Reading a minibinder interface on a KH domain-containing protein

The surface covered by this binder is a mostly helical face of a KH domain-containing protein from Synechococcus elongatus. Leucines, alanines, an isoleucine and a proline give it a largely hydrophobic character, with polar and charged side chains among them. The binder is a helical miniprotein of 66 residues that lays its first and second helices across this face.

Target sequence: MSQASADRPDYVGLVRHLLEPLLEPGESLRLDCEVTQAGQRVLLRLAAADTSMPRILGRGGRNLQAVRAILSATAELAGQQIHLEVLGQARHTERPQRRDRDPVE

Starting binder sequence: SRSRFALFARIVREYIEEGGGYLELAQRMIDSLAVLLDAYEDAGHPAAPDFRRILDELRRELEAAQ

This is the structural model for those sequences.
Amino acid sequence: MSQASADRPDYVGLVRHLLEPLLEPGESLRLDCEVTQAGQRVLLRLAAADTSMPRILGRGGRNLQAVRAILSATAELAGQQIHLEVLGQARHTERPQRRDRDPVE
Amino acid sequence: SRSRFALFARIVREYIEEGGGYLELAQRMIDSLAVLLDAYEDAGHPAAPDFRRILDELRRELEAAQ
């Protein structure tokens, strides 16, 4: 309900404002927002095409880290904890691929 | 447009107005926004000039509060 929005910022909209300028033309962000613990915890899940992921992450993950810092600051004023999960991030980082394929060993 | 970043400016200004330890959080917020500005400029996105203007205002406001 929109009256509850004063207690929960529009995190989906915030992420769209920050990241849409980085997308390839014609591509979009897919976002899902799950709220638990009586509104105290927010989980955002983000997906984008593999072609846009390098710009979303930035060199060394710096763009995504910046988005996470902005979300955390916004959530602090609302008394919330927020976590941003980026689907497919592992394909674009140094992760040893343990979760997607099990360890190669 | 400019409204795209008004929320971020409001958050930073609230931290600056609160003062004390919140000034460090305002600085971190501005630094994070600056990283995204660099990314917008690399992408050639037309929003970058508006974003830079907002960040410059926020930096001056934070400097004045210290």

Every structure and effect described here comes from computational prediction, and none has been confirmed by experiment. Each mutant is made from, and compared with, the parent sequence, meaning the best binder up to that point. Mutations always refer to the binder.

1. Q: What does Ser32Met do in the binder's second helix? A: It is predicted to be very harmful. The small serine rests against target Ala66 and Ile70, whereas the methionine mutant cannot be placed on the target with confidence. A long side chain may simply not fit where the helices approach so closely. The parent sequence keeps serine.

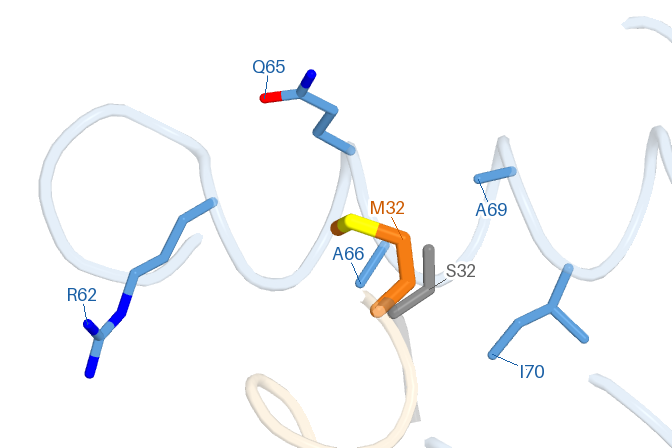
Ser32Met is laid onto the earlier pose, with the old side chain gray, the new one orange, and target Arg62, Gln65, Ala66, Ala69 and Ile70 blue. These views use one predicted model apiece and draw its polar contacts as dashes; some don't hold up in repeat predictions, and the text doesn't count them.

2. Q: How does Ser32Val fare at the same position? A: It comes out far behind in the prediction. The binder settles in a different pose, where valine meets target Leu14, Leu18 and Ile70 and the contact with Ala66 is gone. Valine branches next to the backbone, and even that modest bulk seems too much for the original arrangement.

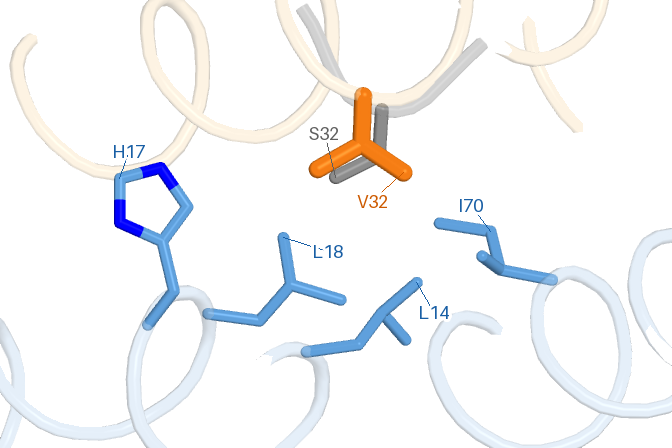
Ser32Val is shown with the old binder laid onto the new pose, beside target Leu14, His17, Leu18 and Ile70.

3. Q: Farther along the second helix, what follows from Tyr40Met? A: The mutant is much less likely to bind, by the model. Tyrosine lies against target Leu18, Pro21 and Leu22 and forms a hydrogen bond to the backbone of Leu18. Methionine has neither the ring nor the hydroxyl, which may be why no reliable placement emerges for this mutant.

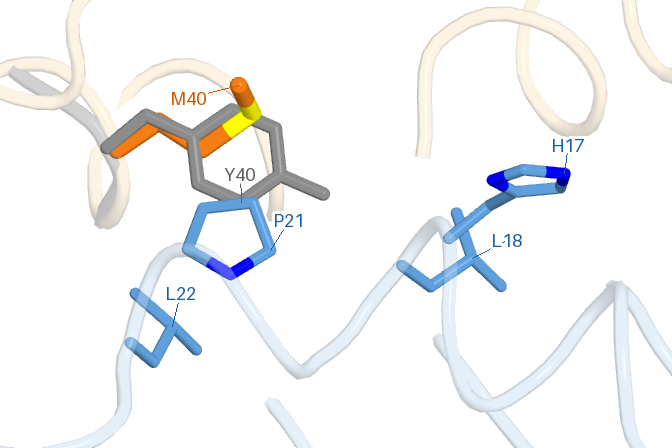
Tyr40Met is laid onto the earlier pose, near target His17, Leu18, Pro21 and Leu22.

4. Q: And Tyr40Ile, with a branched hydrophobic side chain? A: It is expected to reduce affinity sharply. Isoleucine still touches target Pro21 and Leu22 but loses both the packing and the hydrogen bond at Leu18. Binder Ile11 and Ala39 also lose contacts, and gains by binder Tyr15 and Phe51 apparently do not compensate. The starting binder remains the parent sequence.

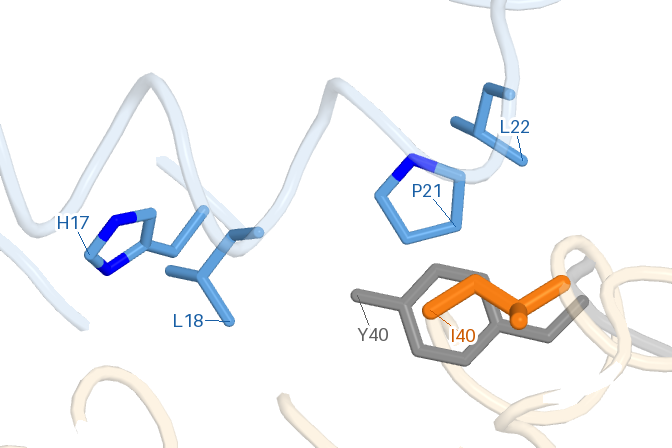
Tyr40Ile appears with target His17, Leu18, Pro21 and Leu22.

5. Q: What is the effect of Ala43Leu, near the end of the second helix? A: It is predicted to be helpful, and it enters the parent sequence. Alanine only grazes target Pro21, while leucine reaches Leu22 and Arg55. Elsewhere, binder Leu25 picks up target Glu76, while binder Ile11 and Ala39 ease away from target Leu77 and Leu22, respectively. The longer side chain probably covers surface that alanine leaves open.

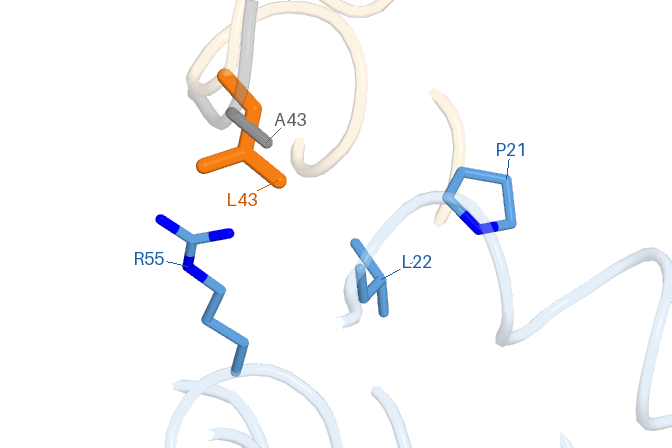
Ala43Leu is drawn beside target Pro21, Leu22 and Arg55.

6. Q: With binder Leu43 in place, what does Ser32Ala change? A: The mutation is predicted to be harmless but brings no gain, so serine stays. Alanine sits against the same target residues, Ala66 and Ile70. Taken with the methionine and valine mutants, this suggests that small size matters here and that the serine hydroxyl is dispensable.

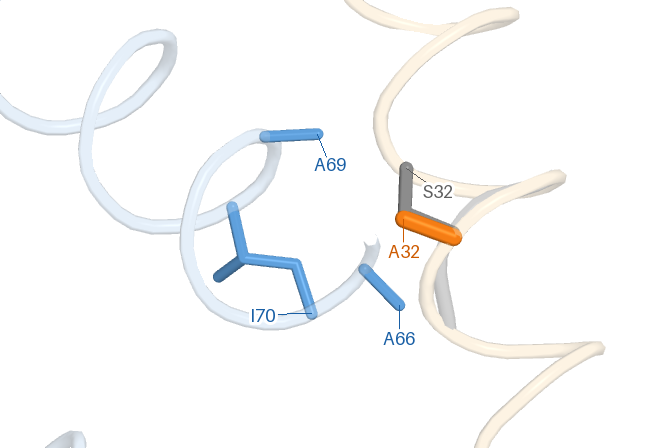
Ser32Ala is shown with target Ala66, Ala69 and Ile70.

7. Q: In the first helix, how does Glu14Phe compare? A: It comes out level in the prediction and is not kept. Glutamate scarcely reaches target Leu77, and phenylalanine rests against it. Binder Ile11 also regains that leucine, and binder Tyr40 adds a hydrogen bond to the backbone of target His17. The contacts do not explain why these additions bring no benefit.

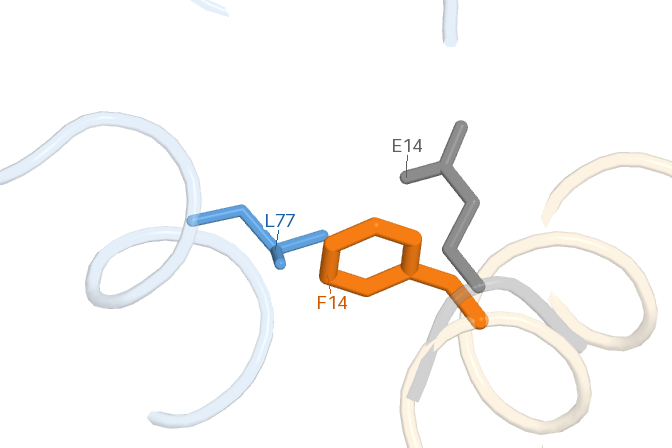
Glu14Phe is drawn next to target Leu77.

8. Q: What about His45Ser, in the loop after the second helix? A: Affinity is expected to stay about the same, and the parent sequence is unchanged. Histidine leans on target Pro21, which the shorter serine only brushes. Binder Ala47 now contacts that proline and may make up the difference.

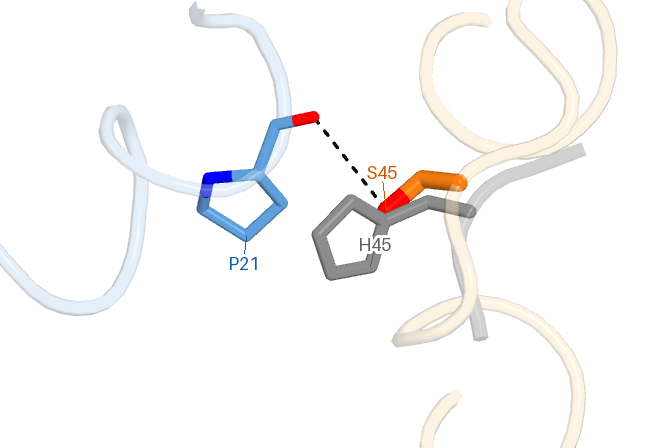
His45Ser appears beside target Pro21.

9. Q: Where does His45Phe leave the binder? A: It is about as likely to bind as before, by the model, so histidine stays. Phenylalanine takes over the contact with target Pro21. Binder Tyr15 gains contact with target Thr74, while binder Phe8 and Leu33 lose target Leu18 and Ile70, respectively. Since serine and phenylalanine both pass, this loop position appears undemanding.

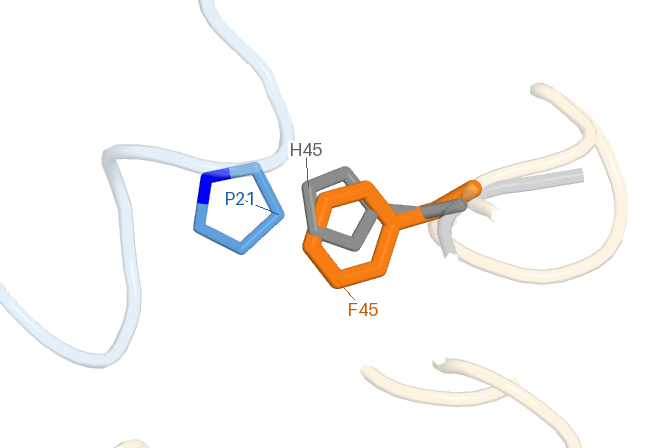
His45Phe is shown with target Pro21.

10. Q: What happens when Leu43Tyr puts a ring near the end of the second helix? A: The mutant ties with the parent sequence in the prediction, and leucine is retained. Tyrosine covers target Leu22 and Arg55 just as leucine does. Once a side chain reaches these residues, extra bulk seems to add little.

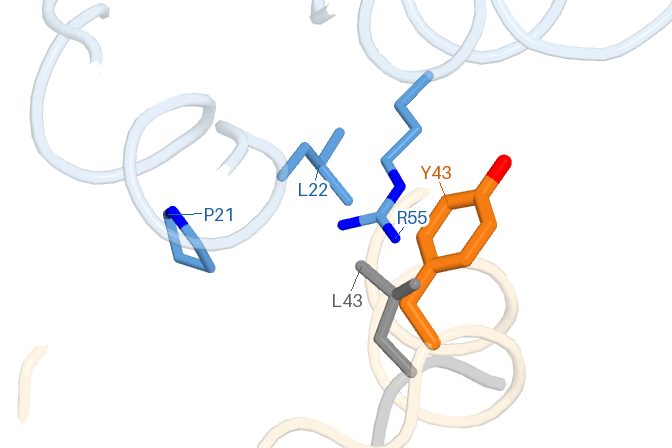
Leu43Tyr is drawn with target Pro21, Leu22 and Arg55.

11. Q: How does the first helix respond to Leu7Ala? A: The change is predicted to be harmless, though it is not carried forward. Leucine lies against target Leu14, and alanine keeps only a glancing contact. That this costs nothing evident suggests that the leucine pairing bears little of the load.

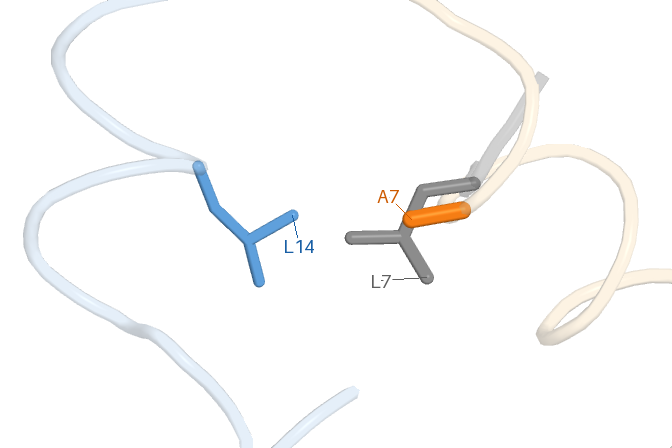
Leu7Ala appears next to target Leu14.

12. Q: What does Ala39Leu do in the second helix? A: It is expected to reduce affinity greatly and is dropped. In the parent sequence, alanine lightly touches target Leu22 and Asn63; with leucine, the prediction finds no dependable arrangement of the complex. A light contact need not mean spare room, and here a larger side chain probably crowds the target.

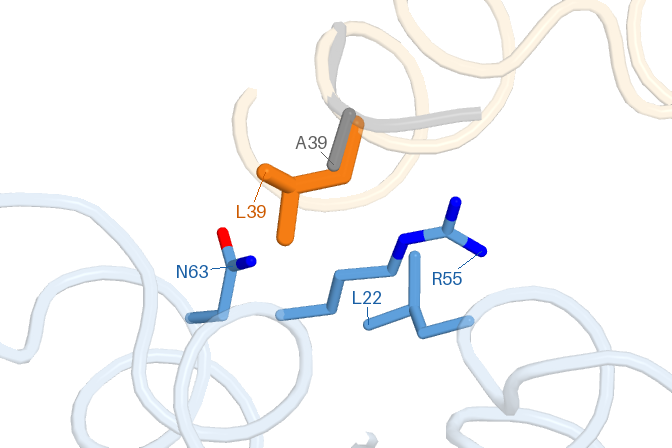
Ala39Leu is laid onto the earlier pose, near target Leu22, Arg55 and Asn63.

13. Q: How does Tyr40Met fare now that the parent sequence carries Leu43? A: It comes out behind in the prediction, though less severely than before. Methionine keeps target Pro21 but loses Leu22 and the hydrogen bond to the Leu18 backbone, while binder Ala39 closes on target Leu22. Binder Leu43 may help hold this end of the helix in place, without substituting for tyrosine.

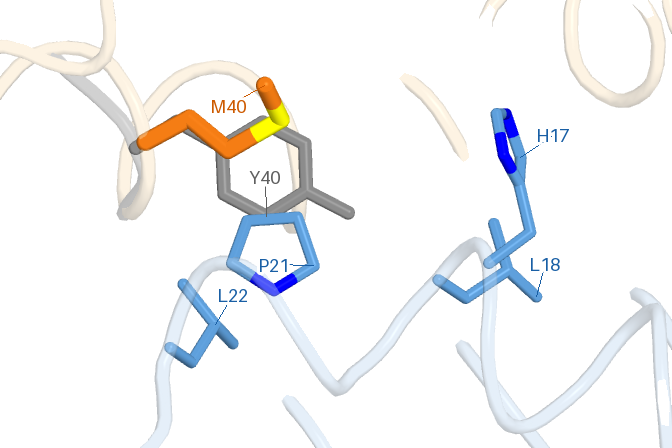
Tyr40Met is shown with target His17, Leu18, Pro21 and Leu22.

14. Q: What comes of Leu36Arg, midway along the second helix? A: It is predicted to be very harmful. Leucine nestles among target Leu18, Asn63, Ala66 and Val67. With arginine the binder adopts another pose, and the new side chain lies by target Leu14 and Thr74. Burying a long, charged group in the mostly nonpolar original site is presumably too costly, and leucine stays.

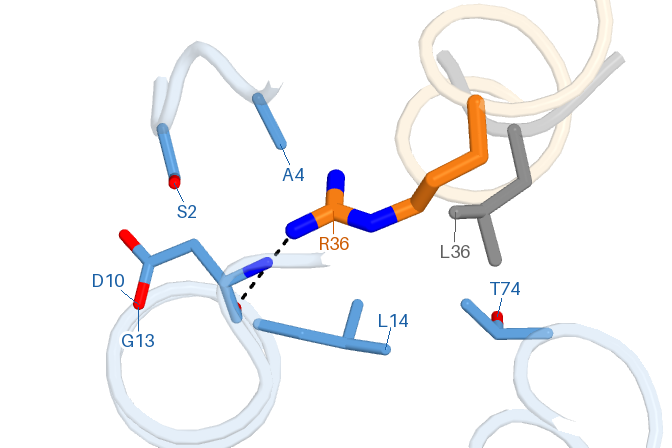
Leu36Arg is shown with the old binder laid onto the new pose, near target Asp10, Gly13, Leu14 and Thr74.

15. Q: And what of a positive charge introduced by Leu43Lys? A: Affinity is expected to hold steady, and the parent sequence keeps leucine. Lysine preserves the contacts with target Leu22 and Arg55 and adds a hydrogen bond to the backbone of target Leu23. Its hydrocarbon stem can plausibly stand in for leucine, so reach seems to count for more here than exact chemistry.

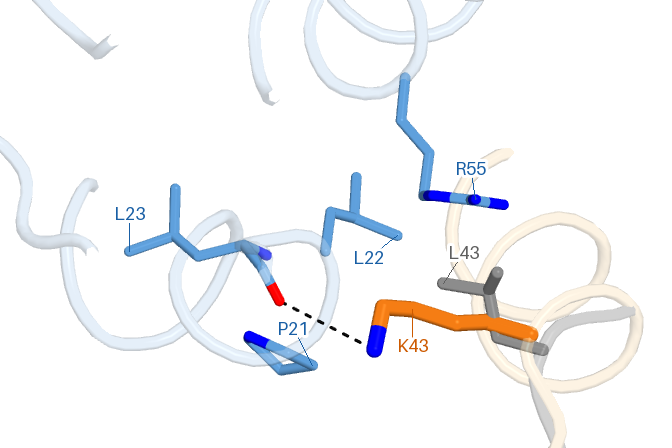
Leu43Lys is drawn with target Pro21, Leu22, Leu23 and Arg55.

16. Q: What is the result of Leu33Phe in the second helix? A: The mutant is neither more nor less likely to bind, by the model, and is set aside. Leucine contacts target Ile70, whereas phenylalanine turns to Leu18. Binder Phe8 loses target Leu18 and binder Met29 loses target Ile70, so the packing looks redistributed with no net gain.

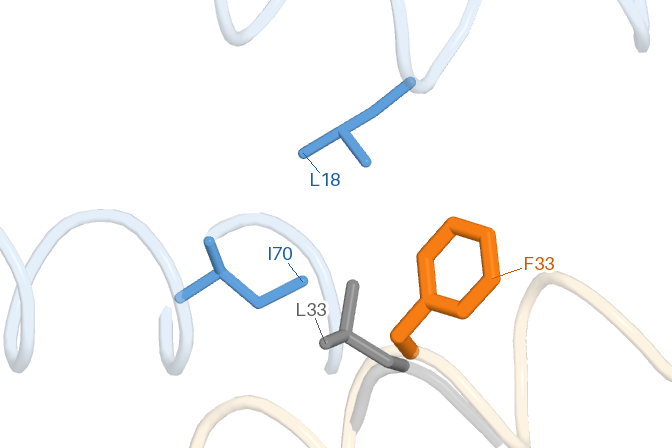
Leu33Phe appears with target Leu18 and Ile70.

17. Q: How does Tyr40Leu compare with the parent sequence? A: It falls far behind in the prediction. Leucine holds on to target Pro21 but gives up Leu22 and the hydrogen bond to the Leu18 backbone. Methionine, isoleucine and leucine all fall short, which implies that hydrophobicity alone is insufficient, although these mutants cannot separate the value of the ring from that of its hydroxyl.

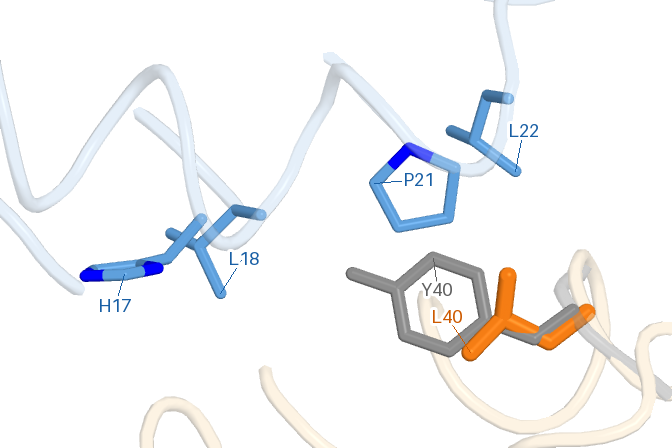
Tyr40Leu is shown beside target His17, Leu18, Pro21 and Leu22.

18. Q: What does Tyr15His do in the first helix? A: It is expected to enhance affinity, and this mutant becomes the parent sequence. Histidine keeps the hydrogen bond to the backbone of target Ala73 and the contact with Leu77, though it no longer packs against Ala73. Binder Glu18 and Tyr22 now reach target Leu77 and Glu76, respectively, and binder Ile11 replaces Phe8 against target Leu14. The smaller ring may let its neighbors settle closer while preserving the polar link.

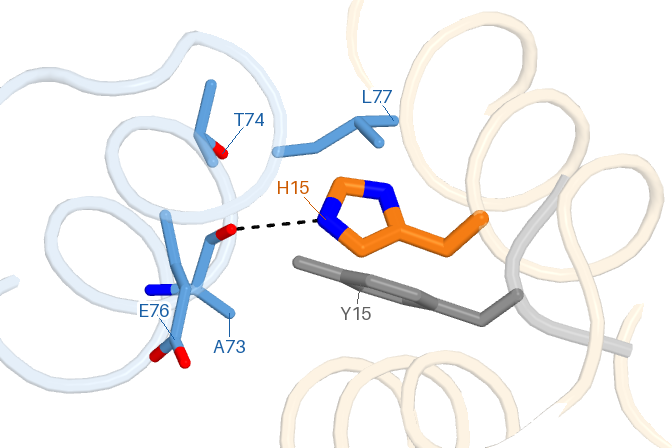
Tyr15His is drawn with target Ala73, Thr74, Glu76 and Leu77.

19. Q: With binder His15 in place, what follows from Leu33Tyr? A: It is predicted to be harmless, with no advantage, and leucine is kept. Tyrosine retains target Ile70, adds His17 and Leu18, and forms a hydrogen bond to His17. Binder Phe5 gains target His17, and binder Phe8 shifts from target Leu18 to Ile70. However, binder Tyr40 loses its bond to the target His17 backbone and binder Ala39 loses target Leu22, so gains and losses may cancel.

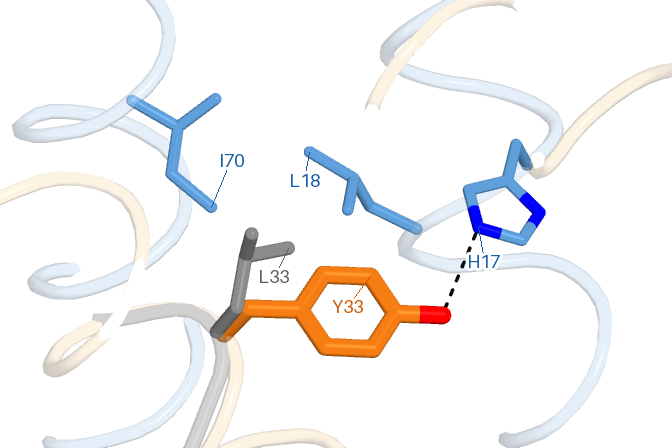
Leu33Tyr appears beside target His17, Leu18 and Ile70.

The best design overall carries Ala43Leu and Tyr15His. It comes out far ahead of the starting binder in the prediction, and its interface is modelled with confidence.

Final binder sequence: SRSRFALFARIVREHIEEGGGYLELAQRMIDSLAVLLDAYEDLGHPAAPDFRRILDELRRELEAAQ

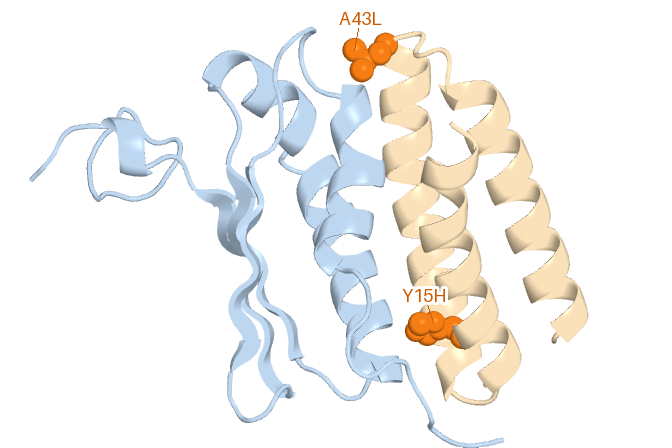
The whole final complex is shown with the target pale blue, the binder pale orange, and the side chains introduced by Tyr15His and Ala43Leu as orange spheres.

The predictions favor a binder whose second helix fits closely against the target's hydrophobic face. Binder position 36 suits leucine, seated among target Leu18, Asn63, Ala66 and Val67. Binder position 40 suits tyrosine, which covers target Pro21 and Leu22 while hydrogen bonding to the backbone of His17 and Leu18. Close by, the binder is best kept small, with serine or alanine at position 32 and alanine at 39.

Toward the ends of the interface, the predictions favor a side chain at binder position 43 long enough to reach target Leu22 and Arg55, with leucine, tyrosine and lysine serving about equally. At binder position 15 they prefer histidine to tyrosine as the partner for the backbone of target Ala73. Binder positions 7, 14, 33 and 45 tolerate the substitutions tried, and added contacts there bring no predicted benefit. The changes to avoid in the binder are bulk at 32 or 39, arginine at 36, and an aliphatic replacement for Tyr40.